Designing a minibinder for a Mycoplasmoides thioredoxin family protein

The target, a thioredoxin family protein from Mycoplasmoides: MDLKNTTIKTFEELLKKTNEPILGIFFGTWCSYCQKNIPEIITHFNEIKANYKIYLINVEESDQVWLEDGNNSWNLEKVPTFRFYKENNIIEEYVGPIKPKKLEMLVKKYLIKK

The starting design, a helical minibinder of 82 residues: NENMAPEYRAILAILERIRQRLKRILFILIDLEYELEEQGADQGIIDRVKRMKRIVKLMLKDVHDMMEAVRQAARDEANGQN

The predicted pose of the binder on its target:
């Protein structure tokens, strides 16, 4: 499985350390659209057995992602949200439930296959 | 914080309950917005839901700031008691 569960804090640290493009999937289990969409994505990426740097970030216990703060770059509108990062910058964003094949197209476009 | 005076702990507990409920409401509003968009609801209704989300996020910021202020006051009082 290419998708790794992580925390917002761990993902923030990862963004500062990596130069390669990565995908952060922001979600919450209190969101019914996430409950449908996230398992579909996990299943799809397990089936294609591709090794990309994709991270699942549960935001239910985080205030940080919703707050407008001078040092806070998260500023989520809603979940699920798919953010492609390169060199600590968002290079592509998709907001809302996404079809797994559409996400695969974006992943192939922006991420480096391992 | 076990070094914190009981009245500060009580205030923080109430604020924590409010914080959790605001986050739950935010997720409900997110679901409602998606459902209304899927059903092709009137844009005016969808815009009201978006406004409610912004208000909840502002309330979350206020609660966050209040909790930090209470924690700071508790630290200041604890340090001044020696």
């Amino acid at each position: 499985m290419d998708l790794k569960n992580t925390t917002i804090k761990t993902f923030e640290e990862l963004l500062k350390k990596t130069n390669e493009p990565i995908l952060g999937i922001f979600f919450g289990t209190w969101c019914s659209y996430c409950q449908k969409n996230i398992p579909e994505i996990i299943t799809h990426f397990n089936e294609i057995k591709a090794n990309y740097k994709i991270y699942l970030i549960n935001v239910e216990e985080s205030d940080q992602v919703w707050l407008e703060d001078g040092n806070n770059s998260w500023n989520l509108e809603k979940v699920p949200t798919f953010r492609f990062y390169k060199e600590n910058n968002i290079i592509e964003e998709y907001v809302g439930p996404i079809k797994p094949k559409k996400l695969e197209m974006l992943v192939k476009k922006y991420l480096i296959k391992k | 914080n076990e070094n914190m005076a009981p009245e500060y702990r009580a205030i923080l507990a109430i604020l924590e309950r409010i914080r959790q409920r605001l986050k739950r409401i935010l997720f409900i509003l997110i679901d409602l917005e998606y459902e209304l968009e899927e059903q092709g609801a009137d844009q005016g209704i969808i815009d009201r839901v978006k406004r409610m989300k912004r208000i909840v996020k502002l309330m979350l910021k206020d609660v966050h700031d209040m909790m930090e202020a209470v924690r700071q006051a508790a630290r200041d009082e604890a340090n001044g008691q020696n």

The target's site combines loops and helices. Trp30, Cys31, Ser32 and Tyr33 form one stretch, Glu60 through Asp69 supply acidic groups along with the nonpolar Trp66 and Leu67, and a loop from Leu76 to Pro80 joins Pro97 to complete the surface. The binder meets it with helices 1 and 2. Every structure and binding outcome described here is computed, and none is measured.

Each round makes one or more substitutions in the current lead, meaning the best design so far.

Round 1. Q: In the binder, Phe27 on helix 1 rests against the target's Gly28, Trp30, Cys31, Glu60 and Trp66, while Lys53 on helix 2 lies near the target's similarly charged Lys78. What do F27K and K53Q do together? A: They are predicted to diminish binding sharply, and no reliable complex emerges. Putting a charge where a ring meets the target's tryptophans is a plausible cause, though the two substitutions cannot be separated here.

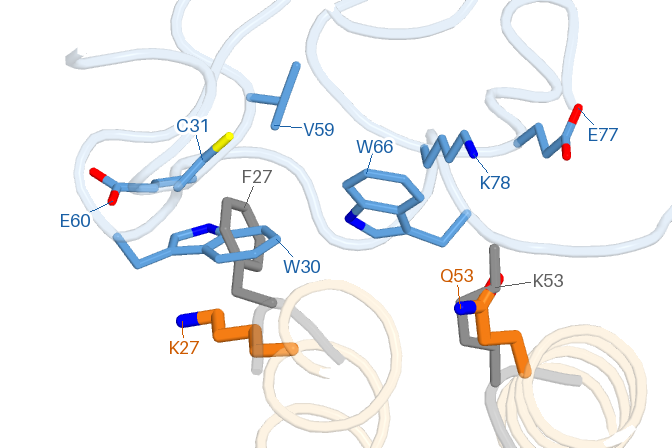
F27K and K53Q, with old side chains in gray, new ones in orange, and target residues including Trp30, Trp66 and Lys78 in blue. Here and below, any dashes link polar atoms that lie close in one sampled model; a bond that most other predictions lack is treated as absent in the text.

Round 2. Q: The binder's Glu38, on helix 1, hydrogen-bonds to the target's Tyr33. How does E38M fare? A: This substitution is predicted to diminish binding greatly, leaving the binder's placement uncertain. Methionine is a poor hydrogen-bond partner, which suggests that a polar group is useful beside this tyrosine.

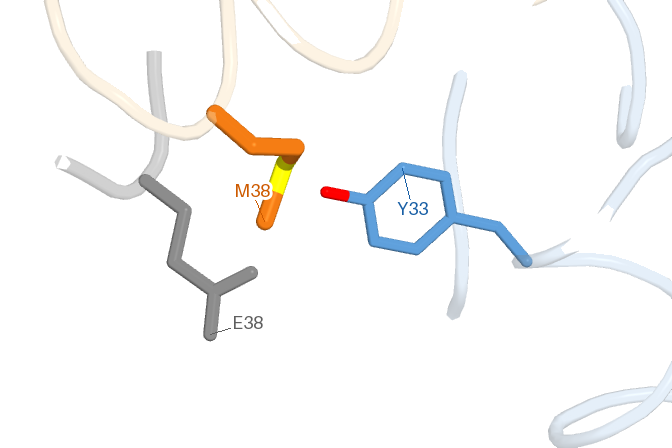
E38M beside the target's Tyr33.

Round 3. Q: What if the same binder glutamate, bonded to the target's Tyr33, becomes an amide through E38Q? A: The change is predicted to diminish binding. Gln38 only grazes the tyrosine, and a hydrogen bond to the backbone of the target's Glu77 passes from the binder's Lys57 to its Lys53. A neutral amide probably holds the tyrosine less well than a carboxylate does.

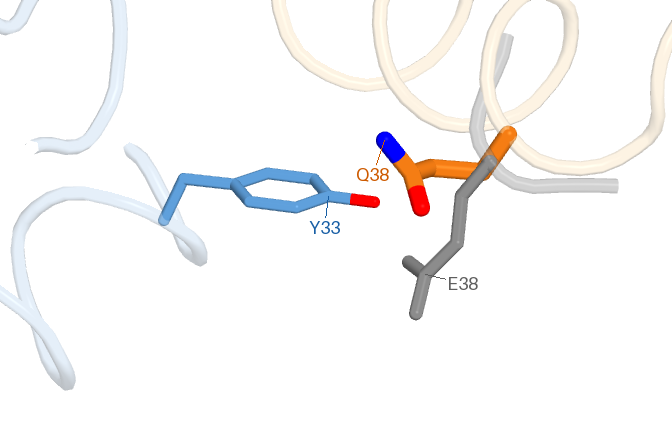
E38Q with the target's Tyr33.

Round 4. Q: Glu33, on the binder's helix 1, forms a salt bridge with the target's Lys78 but also sits near its negative Glu77. What follows from reversing the charge with E33K? A: The reversal is predicted to diminish binding severely, and the binder has no dependable position. Attraction to Lys78 seems to matter more than repulsion from Glu77.

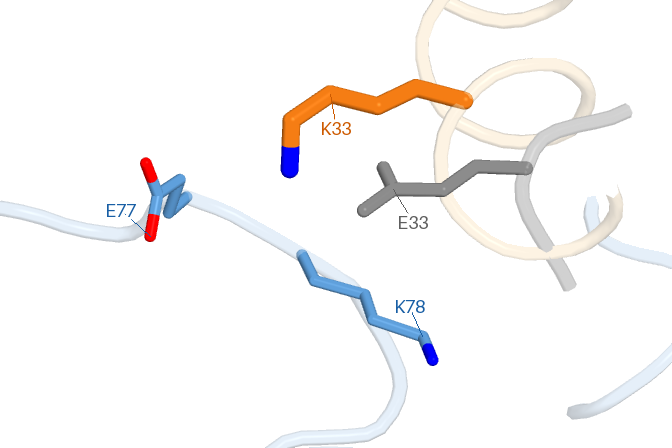
E33K near the target's Glu77 and Lys78.

Round 5. Q: E33D keeps the charge of the binder residue that pairs with the target's Lys78, but shortens it by one carbon. What is the effect? A: It is predicted to diminish binding just as severely in broad terms, again without a trustworthy complex. The salt bridge likely depends on glutamate's reach as well as its charge.

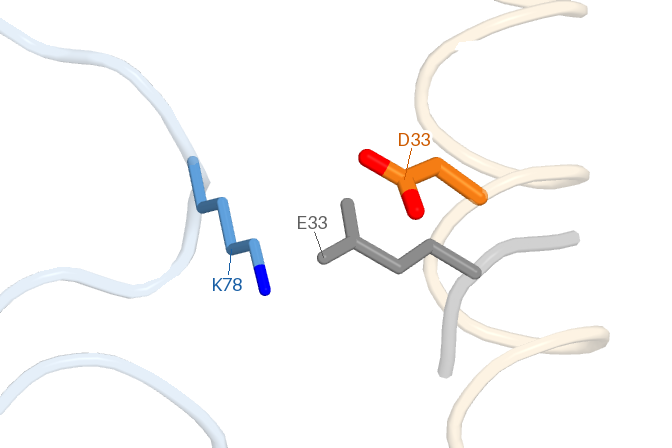
E33D near the target's Lys78.

Round 6. Q: The binder's Arg24, on helix 1, lies against the target's Trp30, and its Lys53 is close to the target's Lys78. What comes of R24K with K53L? A: Predicted binding is essentially unchanged, and the current lead stays. Lys24 just brushes the tryptophan, and Leu53 makes no lasting contact. Either both positions contribute little here, or relief from charge repulsion offsets the lost packing.

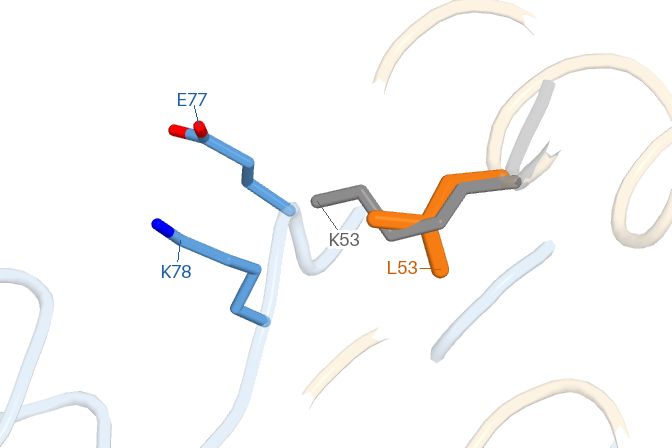
K53L with the target's Glu77 and Lys78.

Round 7. Q: Gln20 on the binder's helix 1 skims the target's Trp30 and Glu61, while Arg48 on helix 2 has no regular target partner. How do Q20R and R48I affect the design? A: Together they are predicted to diminish binding. Neither new residue holds a target contact. The binder's Lys61 now meets the target's Asp69, and the binder's Lys57 loses its bond to the target's Glu77 backbone, but these shifts offer no clear explanation.

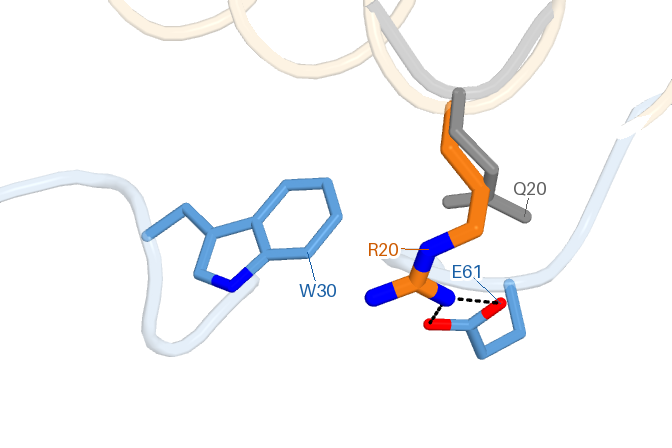
Q20R with the target's Trp30 and Glu61.

Round 8. Q: The binder's Tyr34, on helix 1, nestles among the target's Tyr33, Lys78, Val79, Pro80, Gly96 and Pro97, and hydrogen-bonds to the Val79 backbone. What does Y34F do? A: Removing the hydroxyl is predicted to diminish binding. Phe34 keeps most of the packing but cannot make the backbone bond. That loss is the likeliest reason, although contacts also shift elsewhere, including a new salt bridge from the binder's Lys57 to the target's Glu77.

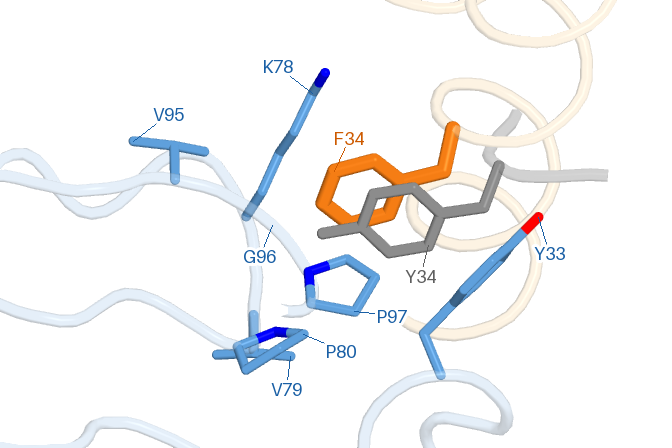
Y34F among target residues including Tyr33, Lys78, Val79 and Pro97.

Round 9. Q: The binder's Phe27 sits against the target's Trp30 and Trp66, and the binder's Tyr34 bonds to the target's Val79 backbone. What happens with F27Y and Y34N? A: The pair is predicted to boost binding, and both substitutions enter the current lead. Tyr27 contacts the target's Trp30 and Glu60, with a backbone hydrogen bond to Trp30. Asn34 keeps the Val79 bond, adds one to the target's Lys78, and still touches its Tyr33 and Pro97. The binder's Glu35 and Glu38 now press against Tyr33, though its Asp31 loses a bond to the target's Ser32. A compact amide may let the helix settle closer, but neither substitution can be credited alone.

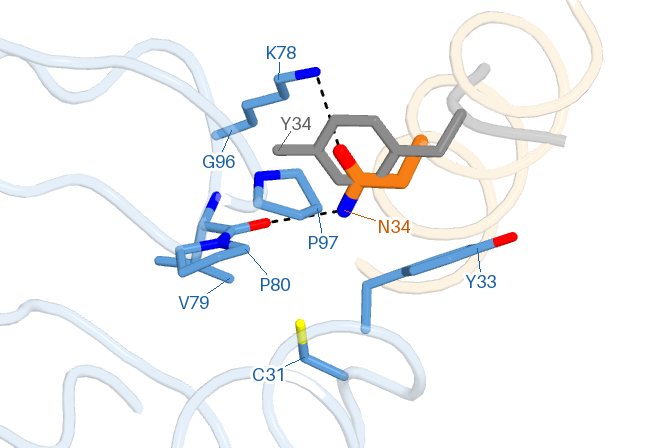
Y34N among target residues including Tyr33, Lys78, Val79 and Pro97.

Round 10. Q: The binder's Glu33 pairs with the target's Lys78, while Lys57 on helix 2 lies against the target's Trp66 and bonds to its Leu76 backbone. What results from E33N with K57Y? A: This combination is predicted to diminish binding drastically, and no credible arrangement is found. Losing the salt bridge, replacing a flexible lysine with a ring, or both could be responsible.

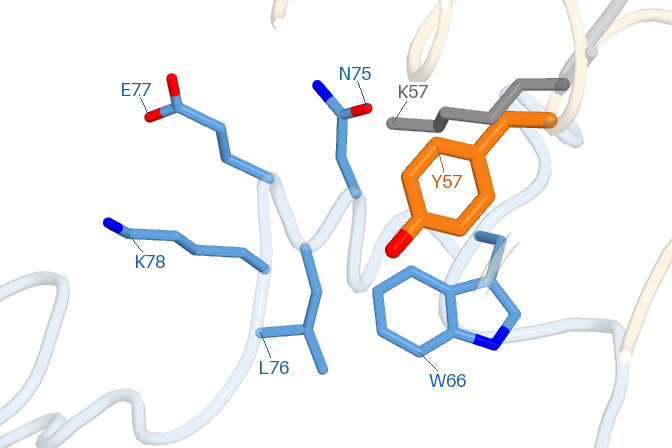
K57Y laid onto the earlier design's pose, with target residues including Trp66, Leu76 and Glu77.

Round 11. Q: Arg19, on the binder's helix 1, touches the target's Asp63 and forms a salt bridge with it. How does R19H compare? A: Binding is predicted to stay about level, so the substitution is not carried forward. His19 keeps the contact without the salt bridge, and the binder's Lys23 loses a bond to the target's Glu60 backbone. The bridge appears dispensable, perhaps because Lys23 can also pair with Asp63.

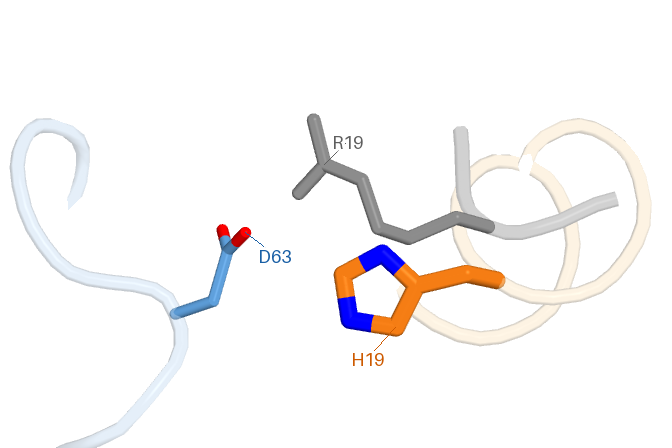
R19H beside the target's Asp63.

Round 12. Q: In the current lead, the binder's Glu38 leans against the target's Tyr33. What does E38H bring? A: It leaves predicted binding much as it was, and Glu38 is retained. His38 lies against the same tyrosine. With the glutamate now packing rather than hydrogen-bonding there, a polar ring can apparently do the same job.

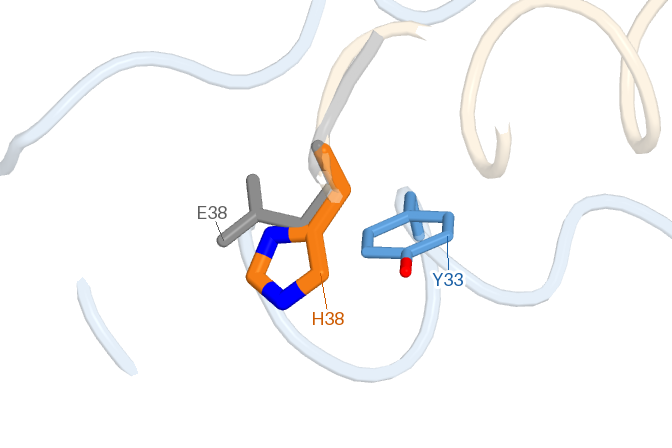
E38H beside the target's Tyr33.

Round 13. Q: The binder's Lys57 contacts the target's Trp66 and bonds to its Leu76 backbone. What does K57Y do alone? A: By itself it is predicted to diminish binding steeply, with no well-defined complex. Lysine probably suits this spot because its carbon chain can lie along the tryptophan while its amine reaches a backbone carbonyl. This substitution could account for round 10, leaving the effect of E33N unknown.

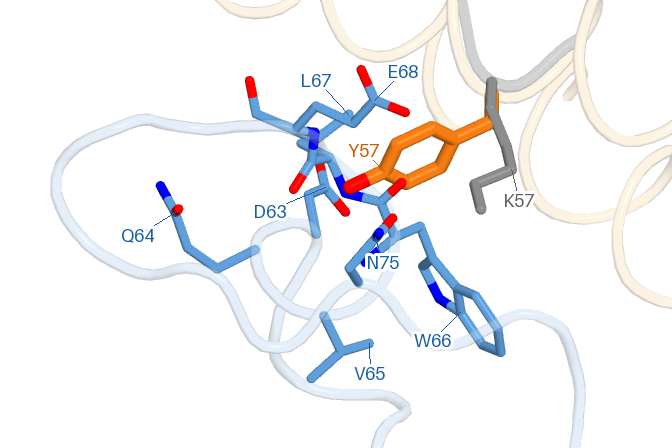
K57Y laid onto the earlier design's pose, with target residues including Trp66, Leu67, Glu68 and Asn75.

Round 14. Q: The binder's Asn34 bonds to the target's Lys78 and Val79 backbone, and Glu37, a turn further along helix 1, forms a salt bridge with that lysine. How do N34W and E37Q fare? A: They are predicted to diminish binding. Trp34 keeps the Val79 bond but only packs against Lys78, while Gln37 trades the salt bridge for a hydrogen bond. The binder's Asp31 and Glu35 lose bonds to the target's Ser32 backbone and Tyr33, respectively. The bulky ring may disturb its neighbors, though the lost charge could also contribute.

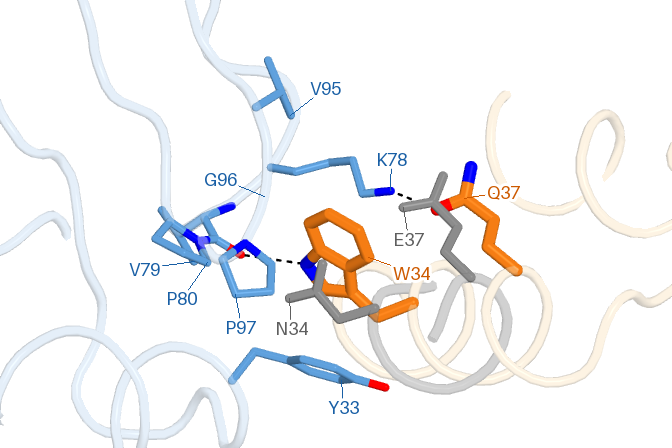
N34W and E37Q with target residues including Tyr33, Lys78, Val79 and Pro97.

Round 15. Q: Leu26, on the binder's helix 1, rests on the target's Trp66. What happens when L26I moves its branch point? A: The substitution is predicted to boost binding and joins F27Y and Y34N in the current lead. Ile26 still meets Trp66, while on helix 2 the binder's Lys57 and Leu60 gain contacts with the target's Glu68 and Asp63, respectively. The new shape may help both helices sit more snugly on the target.

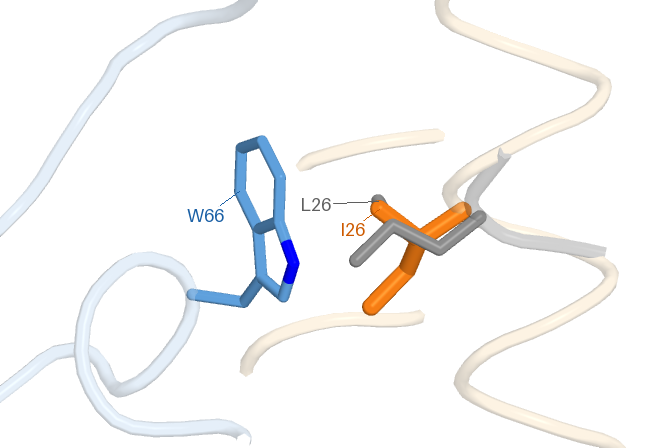
L26I beside the target's Trp66.

Round 16. Q: The binder's Leu60, on helix 2, lies against the target's Asp63 and Leu67. What is the effect of L60S? A: Serine here is predicted to diminish binding. It makes only glancing contact with the target's Trp66 and Leu67. The binder's Lys57 gains bonds to the target's Glu68 and Asn75 while losing one to the Glu77 backbone. The new polar contacts seemingly cannot make up for leucine's nonpolar packing.

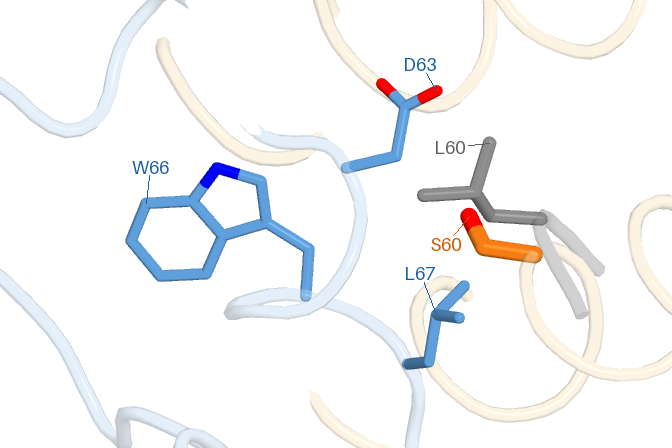
L60S with the target's Asp63, Trp66 and Leu67.

Round 17. Q: The binder's Asn34 touches the target's Tyr33 and Pro97 and bonds to its Lys78 and Val79 backbone. What does adding a charge through N34D do? A: It is predicted to diminish binding heavily. Asp34 forms a salt bridge with Lys78 but loses Val79 and Pro97, and the binder's Glu33 gives up its own bridge to that lysine. Aspartate cannot donate a hydrogen bond to a backbone carbonyl, and it probably competes with Glu33.

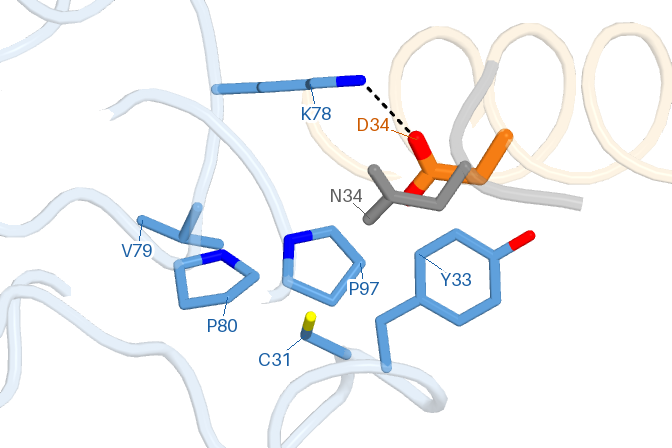
N34D with target residues including Tyr33, Lys78, Val79 and Pro97.

Round 18. Q: The binder's Lys53 now engages the target's Glu77 through packing, a salt bridge and a bond to its backbone. How does K53R turn out? A: Arginine is predicted to diminish binding by a wide margin. It keeps all those interactions, while the binder's Arg54 gains a bridge to Glu77 and its Lys57 loses contact with the target's Glu68. The contacts do not explain so large an effect.

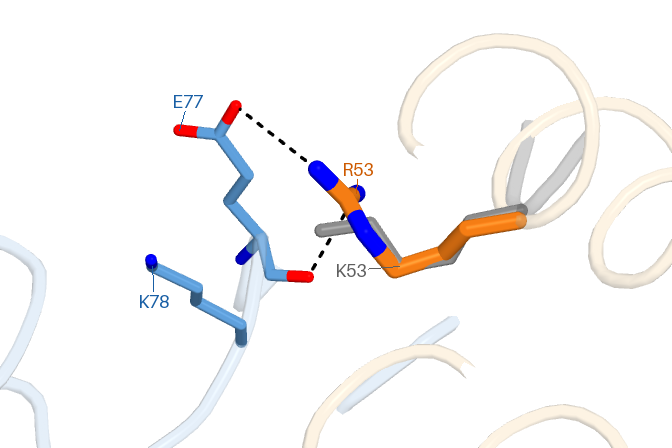
K53R with the target's Glu77 and Lys78.

Round 19. Q: The binder's Asn34 hydrogen-bonds to the target's Lys78 and Val79 backbone. What does N34W do with the binder's Glu37 left in place? A: It is predicted to diminish binding greatly. Trp34 retains the Val79 bond and spreads over the target's Val95, Gly96 and Pro97, but no longer bonds to Lys78. The binder's Glu35 and Glu38 also stop packing against the target's Tyr33, suggesting that the large ring gains contact at its neighbors' expense.

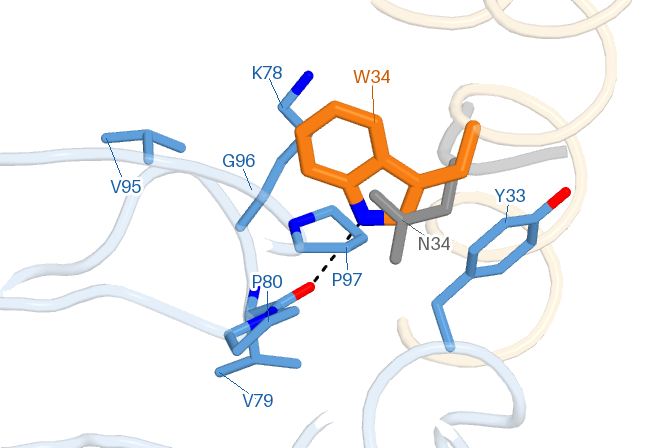
N34W with target residues including Tyr33, Val79, Val95, Gly96 and Pro97.

The best design overall carries L26I, F27Y and Y34N. Together they are predicted to boost binding greatly over the start, and the interface is modelled with confidence.

Its sequence: NENMAPEYRAILAILERIRQRLKRIIYILIDLENELEEQGADQGIIDRVKRMKRIVKLMLKDVHDMMEAVRQAARDEANGQN

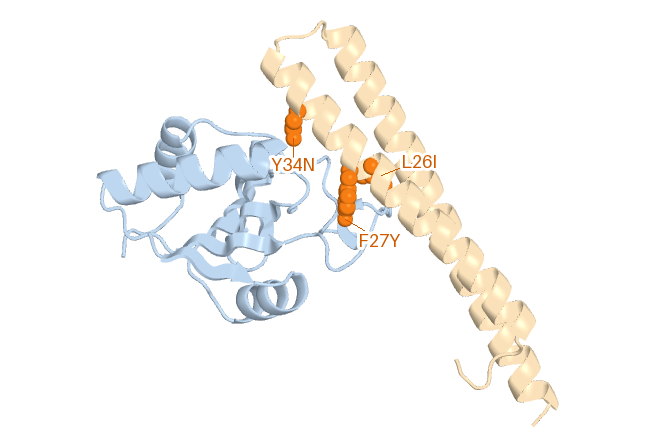
The whole final complex, with the target in pale blue, the binder in pale orange, and side chains that differ from the start as orange spheres.

The predictions favor a binder that covers the target's Trp30 and Trp66 with nonpolar and aromatic side chains, here Ile26, Tyr27 and Ile30. At binder position 34 they favor a hydrogen-bond donor for the target's Val79 backbone, with compact asparagine doing best in the company of Tyr27. Around it, the binder's Glu33 and Glu37 pair with the target's Lys78, Asp31 bonds to the target's Ser32 backbone, and Glu35 and Glu38 meet the target's Tyr33. Histidine is tolerated at binder position 38 once that contact rests on packing, and also at position 19, where arginine joins Lys23 against the target's Asp63.

On the binder's helix 2, the predictions favor a flexible Lys57 between the target's Trp66 and its loop backbone, a nonpolar Leu60 against the target's Asp63 and Leu67, and lysine over arginine at position 53. They argue against shortening or reversing the acid at binder position 33, placing phenylalanine, aspartate or tryptophan at 34, and using tyrosine at 57 or serine at 60. They also disfavor methionine or glutamine where Glu38 supplies a hydrogen bond and, less certainly, lysine at position 27.